# Designing an antibody Fv against a head-tail connector protein

The target is a head-tail connector protein from Niameybacter massiliensis, or possibly one domain of it. The site is a largely helical surface with charged loop residues along its edge.

Target sequence: MKEVKTVEDHEAEIKAYLKEHLKVEDDEDDHIITLQMKAGFAYLKNAGVKVESVKRDADNYELYKLAVFMIVGSWYENRSTVITGTISKELEHSLTSIIIQLKNVSAEVV

Starting Fv: VH: QVQLQESGPGLVKPSQTLSLTCSFSGFSLSTNGMAVGWIRQPSGKGLEWLAHIYSRDRKYYNPSLKSRLTISKDTSKNQVSLKITSVTAADTAVYFCARSSNWLHQFSDWGQGTLVTVSS VL: DIQMTQSTSSLSASVGDRVTITCRASQDVGFFLSWYQQKPGKAVKLLIYYAFILQSGVPSRFSGSGSGTDYTLTISSLQQEDFATYFCLQGYSSSWTFGQGTKLEIK

The predicted pose of the binder on its target:
């Protein structure tokens, strides 16, 4: 079981994860990815996901990172609200399901 | 509709260069994050990933074959090409091209495949 | 390289059976795992991506599960058209790796 130790460690870890898996080379889109990553954190927080609860369990934290990746990837690749085919619809449904799971873990903190 | 079609020489002699072309429609490599990859399958065997190329020209190669592979794209023609140098009988396979993206990490749409035989 | 192992190369089953096909990674692949169906004379078809998300147009009897290094494709009630070869793929690392395949045959 692994916990992210600081805000800076958490952001740095997720930014590296995003850049690696979005296949970003160099610092070309670094500013945009940082803005979208922070917006993704806010999106999940406003949806009821508490990162401190989620990161207590490695599997839940991996699912959190995937959720941020799905959000940022959608914004990074599609700079409009237009649906880009059936894959986008399936991703939206699945993102909603992931958020519900992460909210349930966050709600355990009374 | 997404469609991809492979074209190749059918028969190649040992030591020559194998050249393959993927022609596709229903998507564009001008779309950021879009990718096309190559996979092969020797008769009666499994699938082997060879390479893929992204819209921003970033390229990934199977490390066991990297010295022999070259992938390239022509965005305006909706084509992706693969070259394999110094072929042997071990390169005899059905060759597929397939669509991917940098955020889905999978092959969503595949061509039907083209058989390439390496024989004297 | 991340090695992907499908320990069962061939599996016999009857229509109506629940079938489970497994795939093991040599290291954590972070849900970047997809499942494919291959039939002779047909294009390869994506079934599952992100380990558990059903591709559009794929019947709901297909499902995916797992995390870390261990992943499973399940067919809840096998149909005649489901007899095929099934492959997993990891898309986590810079070099992507297929499992060896599991051929599902009629009993």
């Amino acid at each position: 079981m692994k916990e992210v130790k600081t805000v800076e460690d958490h952001e740095a870890e997720i930014k590296a994860y995003l850049k690696e898996h979005l296949k970003v080379e160099d610092d070309e889109d670094d500013h945009i990815i940082t803005l979208q990553m922070k917006a993704g954190f806010a999106y999940l927080k406003n949806a009821g996901v508490k990162v401190e609860s989620v990161k207590r369990d490695a599997d839940n934290y991996e699912l959190y990172k995937l959720a941020v990746f799905m959000i940022v990837g959608s914004w990074y690749e599609n700079r409009s609200t237009v649906i880009t085919g059936t894959i986008s619809k399936e991703l939206e449904h699945s993102l909603t399901s992931i958020i519900i799971q992460l909210k349930n873990v966050s709600a355990e903190v009374v | 509709q997404v469609q991809l079609q492979e074209s190749g020489p059918g028969l190649v002699k040992p030591s020559q260069t194998l050249s393959l072309t993927c022609s596709f429609s229903g998507f564009s490599l001008s779309t950021n994050g879009m990718a096309v990859g190559w996979i092969r399958q020797p008769s009666g065997k499994g699938l082997e990933w060879l390479a893929h190329i992204y819209s921003r020209d970033r390229k990934y190669y199977n490390p066991s074959l990297k010295s022999r592979l070259t992938i390239s794209k022509d965005t305006s023609k909706n084509q992706v090409s693969l070259k394999i140098t110094s072929v042997t009988a071990a390169d005899t396979a059905v060759y597929f091209c397939a669509r991917s993206s940098n955020w889905l990490h999978q092959f969503s749409d595949w061509g039907q495949g083209t058989l390439v035989t390496v024989s004297s | 390289d991340i090695q992907m192992t499908q320990s069962t190369s061939s599996l016999s089953a009857s229509v109506g059976d629940r079938v489970t096909i497994t795939c093991r990674a040599s290291q954590d692949v972070g849900f970047f795992l997809s499942w494919y169906q291959q039939k002779p004379g047909k294009a390869v078809k994506l079934l599952i991506y992100y380990a558990f998300i059903l591709q559009s147009g794929v019947p709901s009897r297909f499902s995916g599960s797992g995390s870390g290094t261990d992943y499973t494709l399940t067919i809840s009630s096998l149909q005649q058209e489901d007899f095929a070869t099934y492959f997993c793929l990891q898309g986590y690392s810079s070099s992507w790796t297929f499992g060896q395949g599991t051929k599902l045959e009629i009993k």

Numbering runs sequentially along each chain, not by an antibody scheme. All structures and outcomes here are computed, and none has been tested in the laboratory. Each step makes a pair of substitutions in the current lead, the best design so far, and is judged against it.

## Around target H21, E25 and E77

Step 1. What follows from H to F at position 105 of VH (CDR-H3), with Y to H at position 50 of VL (CDR-L2)?

Prediction: The pair is computed to be strongly unfavorable. VH H105 originally rests on target H21 and hydrogen-bonds to its backbone, while VL Y50 covers target L66, F69 and M70. The variant has no reliable placement, but phenylalanine cannot make that side-chain bond, and histidine offers less nonpolar surface than tyrosine.

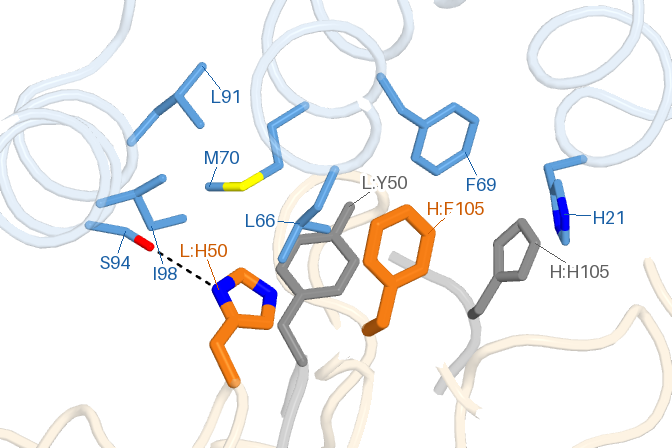
VL Y50H and VH H105F near target H21, L66, F69 and M70, with old side chains gray, new ones orange and target residues blue. These views use one predicted model apiece and draw its polar contacts as dashes; a bond that most other predictions lack is treated as absent in the text.

Step 2. How about G to A at position 33 (CDR-H1) and R to Y at position 99 (CDR-H3), both in VH?

Prediction: The change is computed to be about neutral, and the starting design remains the current lead. VH A33 keeps the backbone hydrogen bond to target E77 and adds packing against it. Neither residue at VH 99 touches the target consistently.

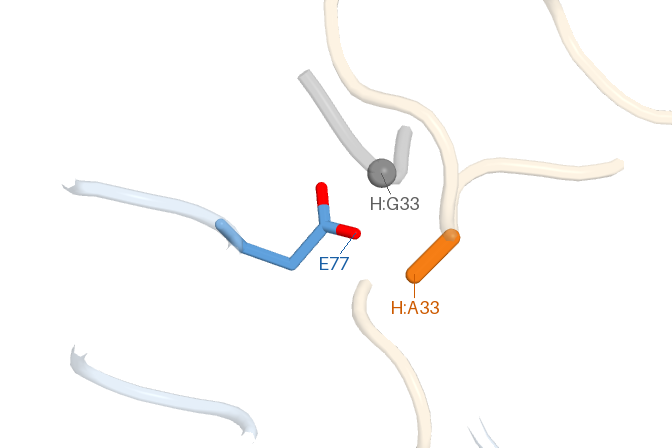
VH G33A beside target E77.

Step 3. What comes of D to R at position 57 of VH (CDR-H2), with Y to W at position 92 of VL (CDR-L3)?

Prediction: This is computed to be favorable. VH D57 had no lasting contact, whereas arginine forms salt bridges with target E25 and D26. Neighboring VH R58 gains hydrogen bonds at target V24 and E25. The larger VL W92 ring extends its packing from target H21 to Y17. Charge matching and wider coverage may both help, and both substitutions enter the current lead.

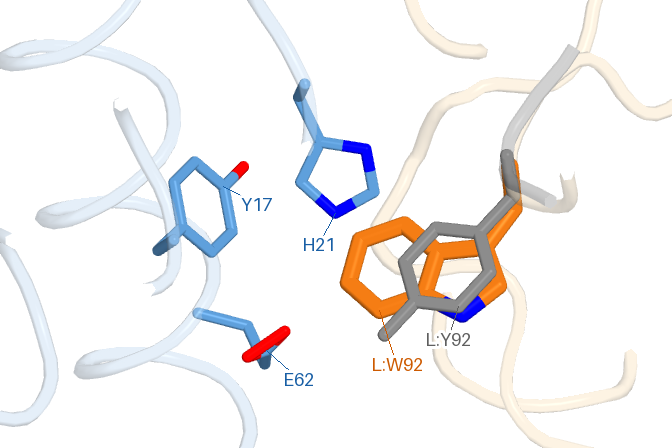
VL Y92W with target Y17, H21 and E62.

## The helical face and its bordering loops

Step 4. What if VL takes F to L at position 31 (CDR-L1) and F to Y at position 52 (CDR-L2)?

Prediction: The result is computed to be strongly unfavorable. In the current lead, VL F31 lies on target E62, L63 and L66, and VL F52 on L63 and I98. The variant cannot be placed with confidence. Losing a flat ring or adding a hydroxyl could each disturb this mostly hydrophobic patch.

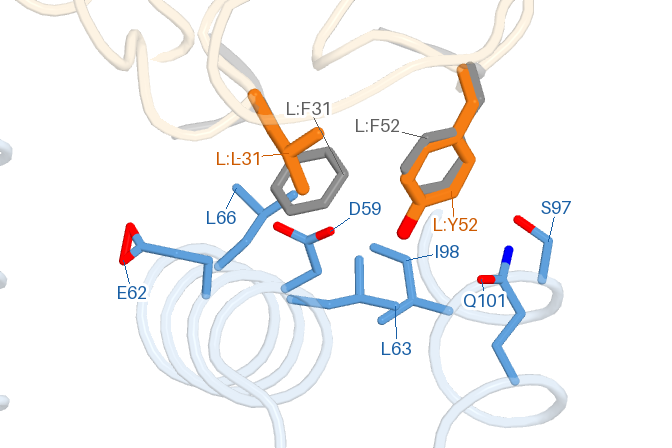
VL F31L and F52Y laid onto the earlier design's pose, near target E62, L63, L66 and I98.

Step 5. Where does N to A at position 102 of VH (CDR-H3) lead, with W back to Y at position 92 of VL?

Prediction: It is computed to be unfavorable. VH N102 hydrogen-bonds to both the target L22 backbone and E77, and alanine, lacking the amide, only grazes them. VL Y92 keeps target H21 but gives up Y17, and VH R57 loses its hold on E25.

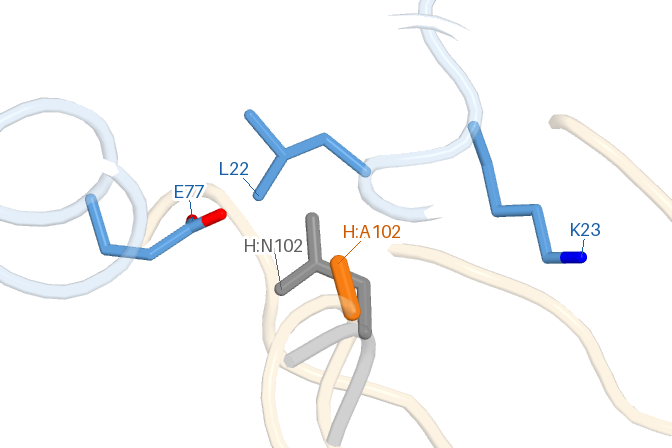
VH N102A with target L22, K23 and E77.

Step 6. And R to Y at position 57 of VH, with F to L at position 32 of VL (CDR-L1)?

Prediction: These are computed to be strongly unfavorable. Uncharged VH Y57 cannot keep the salt bridges to target E25 and D26, and VH R56 loses its own to D29. Where VL F32 pressed on target H21, L66 and F69, leucine just brushes H21 and L66. Polar and nonpolar contacts recede together.

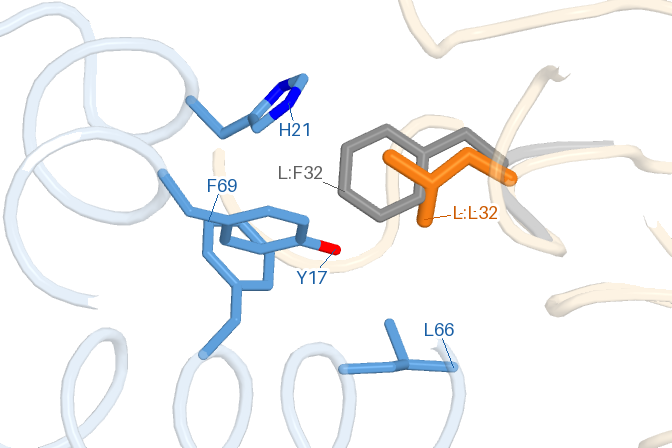
VL F32L with target Y17, H21, L66 and F69.

Step 7. What happens with W to N at position 103 of VH (CDR-H3) and I to L at position 53 of VL (CDR-L2)?

Prediction: The pair is computed to be favorable and joins the current lead. VH W103 lay against target F69, G73 and E77, which asparagine only skims. VL L53 likewise sits more lightly on target M70 and S94. VH H105 now reaches target F69, and VH R58 takes up a salt bridge to E25 as R57 lets go. Perhaps less bulk lets the neighbors settle, though the contacts do not clearly explain the gain.

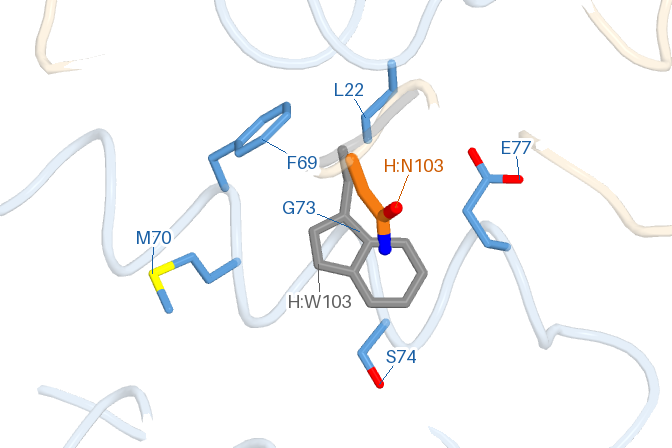
VH W103N with target L22, F69, G73 and E77.

Step 8. What about K to N at position 59 of VH (CDR-H2) and Q to H at position 55 of VL (CDR-L2)?

Prediction: This combination is computed to be favorable and is carried forward. Neither position contacts the target steadily, before or after, so any effect is presumably indirect. VH R57 now packs on target K23 and hydrogen-bonds to the L22 and K23 backbone. VH R56 loses a potentially repulsive approach to target R79, although its salt bridge to D29 also goes, as does that of VH R58 to E25.

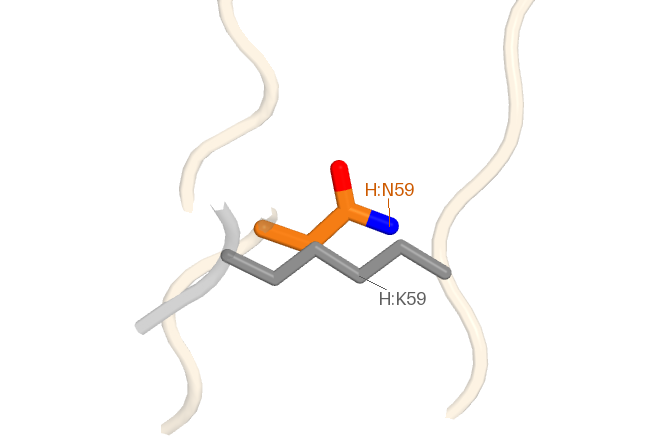
VH K59N, with no target residue near enough to draw.

## The VL loops and their VH partners

Step 9. How does VL respond to F to M at position 32 and L to A at position 53?

Prediction: The outcome is computed to be unfavorable. VL M32 retains target Y17, H21 and F69 but misses L66, and VL A53 keeps only a faint touch on S94. Farther away, VH N102 releases target L22 and VH Y54 leaves K23. A flexible methionine may position the Fv less well than a rigid ring.

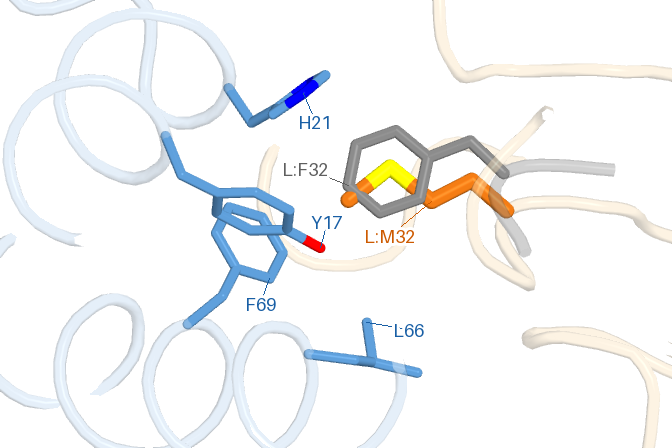
VL F32M with target Y17, H21, L66 and F69.

Step 10. What is the effect of N to A at position 32 of VH (CDR-H1), with F to A at position 31 of VL?

Prediction: It is computed to be strongly unfavorable. VH N32 packs on target E77 and hydrogen-bonds to its backbone, while alanine hardly reaches it. VL A31 trades the ring's coverage of target E62, L63 and L66 for a glancing contact with L66. New packing by VH N103 and VL L53 apparently cannot compensate.

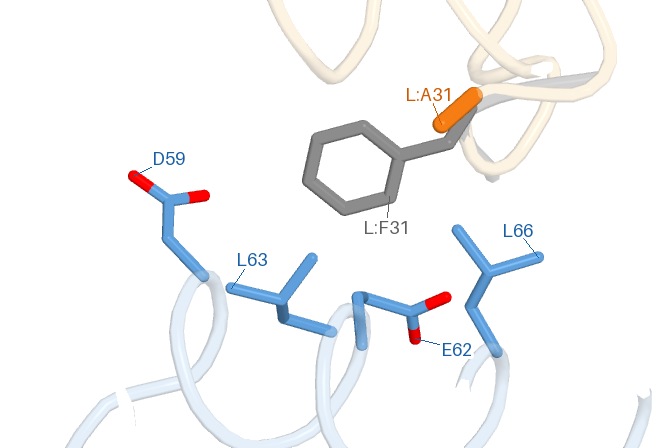
VL F31A with target D59, E62, L63 and L66.

Step 11. What do Y to S at position 60 of VH (CDR-H2) and F to L at position 52 of VL produce?

Prediction: Together they are computed to be unfavorable. VH Y60 lies against target K23, whose long carbon chain suits an aromatic face, and serine loses that contact. VL L52 drops target I98 and scarcely meets L63. VL L53 picks up I98, but both shortened side chains cover less surface.

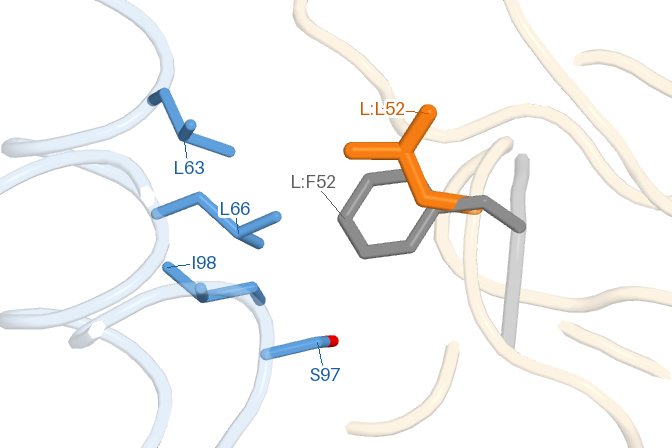
VL F52L with target L63, L66, S97 and I98.

Step 12. What of N to F at position 103 of VH, with F to H at position 31 of VL?

Prediction: This step is computed to be strongly unfavorable, and no dependable pose emerges. VH N103 had come to rest on target G73, where a ring may again be too bulky. VL H31 would put a more polar ring by target L63 and L66. Either could be responsible.

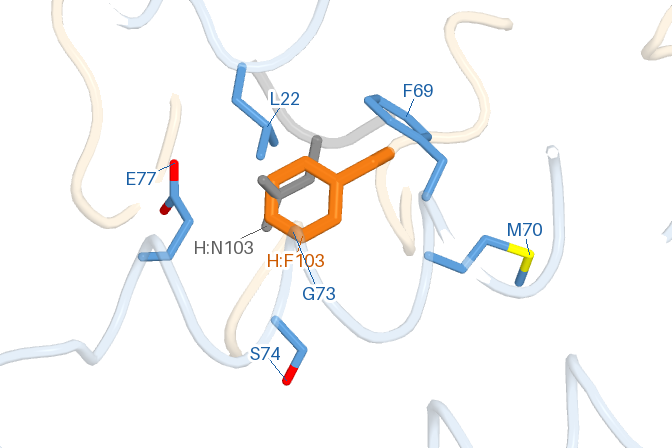
VH N103F with target F69, G73, S74 and E77.

## The K23 loop and the I98 edge

Step 13. How does VH fare with G to A at position 33 and R to N at position 57?

Prediction: The variant is computed to be unfavorable. In the current lead, VH R57 spans the target L22 and K23 backbone and forms a salt bridge with E77. The shorter, neutral asparagine keeps none of this. VH A33 packs on E77 but loses its backbone bond. Since alanine was tolerated in step 2, losing arginine is the likelier cause.

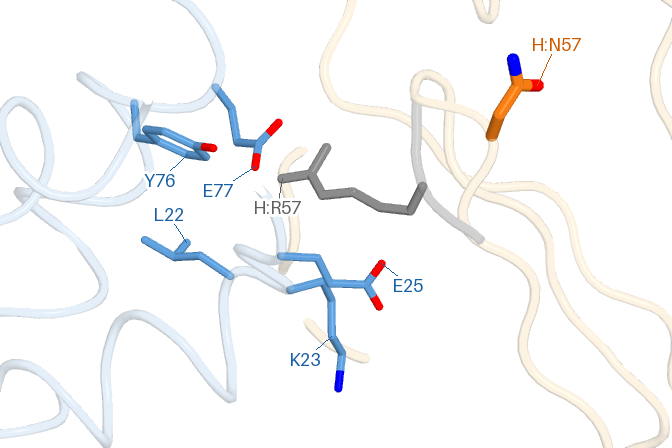
VH R57N with target L22, K23, E25 and E77.

Step 14. What results from Y to Q at position 60 of VH, with F to Y at position 52 of VL?

Prediction: The pairing is computed to be strongly unfavorable. VH Q60 barely meets target K23, while VL Y52 still packs on L63 and I98. VH N102 loses packing on target L22, and VL W92 its backbone bond to H21. These shifts hardly account for so large a drop. The hydroxyl at VL 52, shared with step 4, is a suspect but is never tested alone.

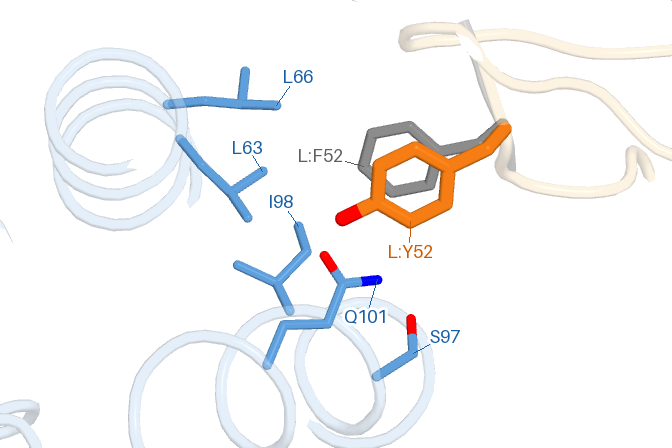
VL F52Y with target L63, S97, I98 and Q101.

Step 15. Suppose VH receives G to A at position 33 and H to Y at position 105?

Prediction: The effect is computed to be strongly unfavorable. VH Y105 keeps the hydrogen bond to the target H21 backbone, packs on H21 and F69, and adds K23. Yet VH Y54 and R57 lose contacts with K23, and A33 again loses its bond to E77. Taken with step 1, this suggests that a larger ring at VH 105 may displace its neighbors.

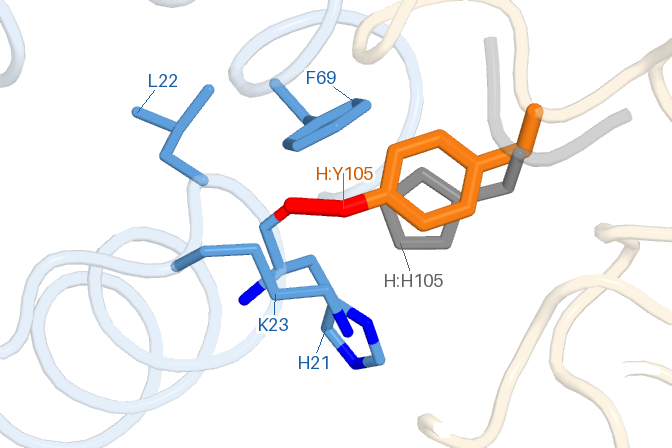
VH H105Y with target H21, L22, K23 and F69.

Step 16. What follows when VH has R back to D at position 57 and N to G at position 102?

Prediction: This is computed to be unfavorable. Both positions lose steady contact, including their links to target L22 and E77. Aspartate carries the same charge as target E25 and E77, and glycine has no side chain to replace the amide. VH R58 regains its E25 salt bridge, while VH R56 again nears the like-charged target R79.

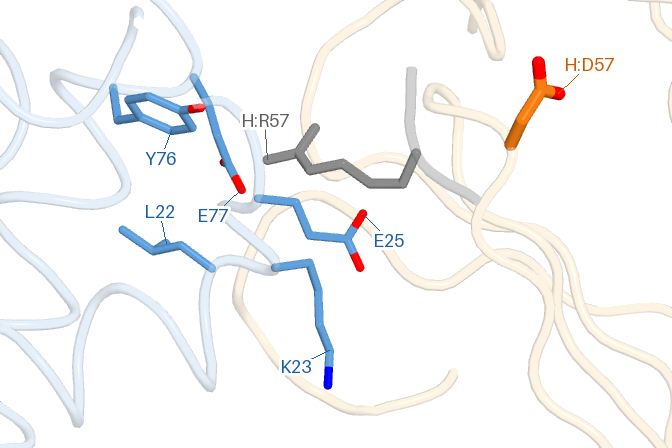
VH R57D with target L22, K23, E25 and E77.

Step 17. What if VL takes G to R at position 30 (CDR-L1) and L to E at position 53?

Prediction: The substitutions are computed to be unfavorable. VL R30 packs on target E62, which glycine only grazed, but forms no salt bridge. VL E53 sits more firmly on target S94 than leucine did. The added contact does not explain the decline, though a charge near hydrophobic M70 and I98 may be costly.

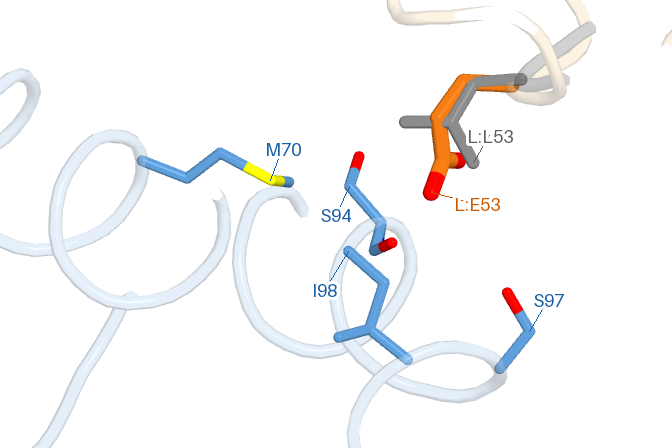
VL L53E with target M70, S94, S97 and I98.

Step 18. How do F to L at position 32 and F to A at position 52 play out in VL?

Prediction: They are computed to be unfavorable. VL L32 holds target H21 but loses Y17, L66 and F69, and VL A52 leaves L63 and I98 altogether. Smaller side chains seem unable to span this surface.

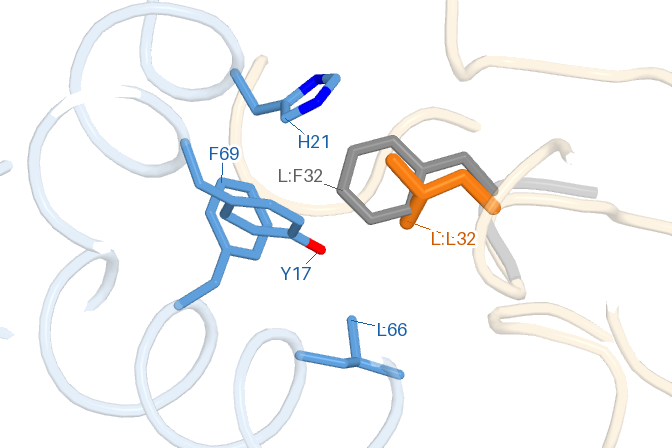
VL F32L with target Y17, H21, L66 and F69.

## The whole interface

The best design is the one from step 8, carrying VH R57, N59 and N103 with VL L53, H55 and W92. It is computed to be far more favorable than the start, with a confidently predicted interface.

Final Fv: VH: QVQLQESGPGLVKPSQTLSLTCSFSGFSLSTNGMAVGWIRQPSGKGLEWLAHIYSRRRNYYNPSLKSRLTISKDTSKNQVSLKITSVTAADTAVYFCARSSNNLHQFSDWGQGTLVTVSS VL: DIQMTQSTSSLSASVGDRVTITCRASQDVGFFLSWYQQKPGKAVKLLIYYAFLLHSGVPSRFSGSGSGTDYTLTISSLQQEDFATYFCLQGWSSSWTFGQGTKLEIK

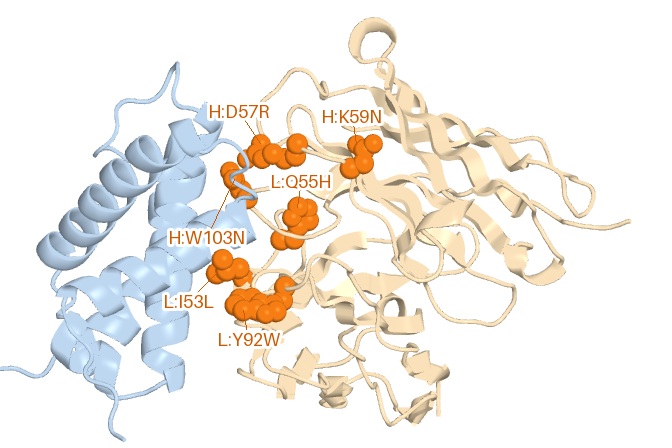
The final complex, with the target pale blue, the binder pale orange and side chains that differ from the start as orange spheres.

Because the substitutions come in pairs, preferences at single positions remain inferences. On the helical face, the predictions favor broad aromatic coverage from VL: F31 on target E62, L63 and L66, F32 among Y17, H21, L66 and F69, Y50 on L66, F69 and M70, F52 on L63 and I98, and W92 on Y17 and H21.

From VH, they favor polar side chains that reach the target's backbone and its E77. These are a long, positive R57, amides at N32 and N102, and a compact H105 at target H21. They also favor an aromatic Y60 against target K23 and a modest N103 over G73.

The predictions argue against shrinking the VL phenylalanines or making them more polar, removing the charge at VH 57 or the amide at VH 102, placing larger rings at VH 103 or 105, and putting alanine or glutamate at VL 53.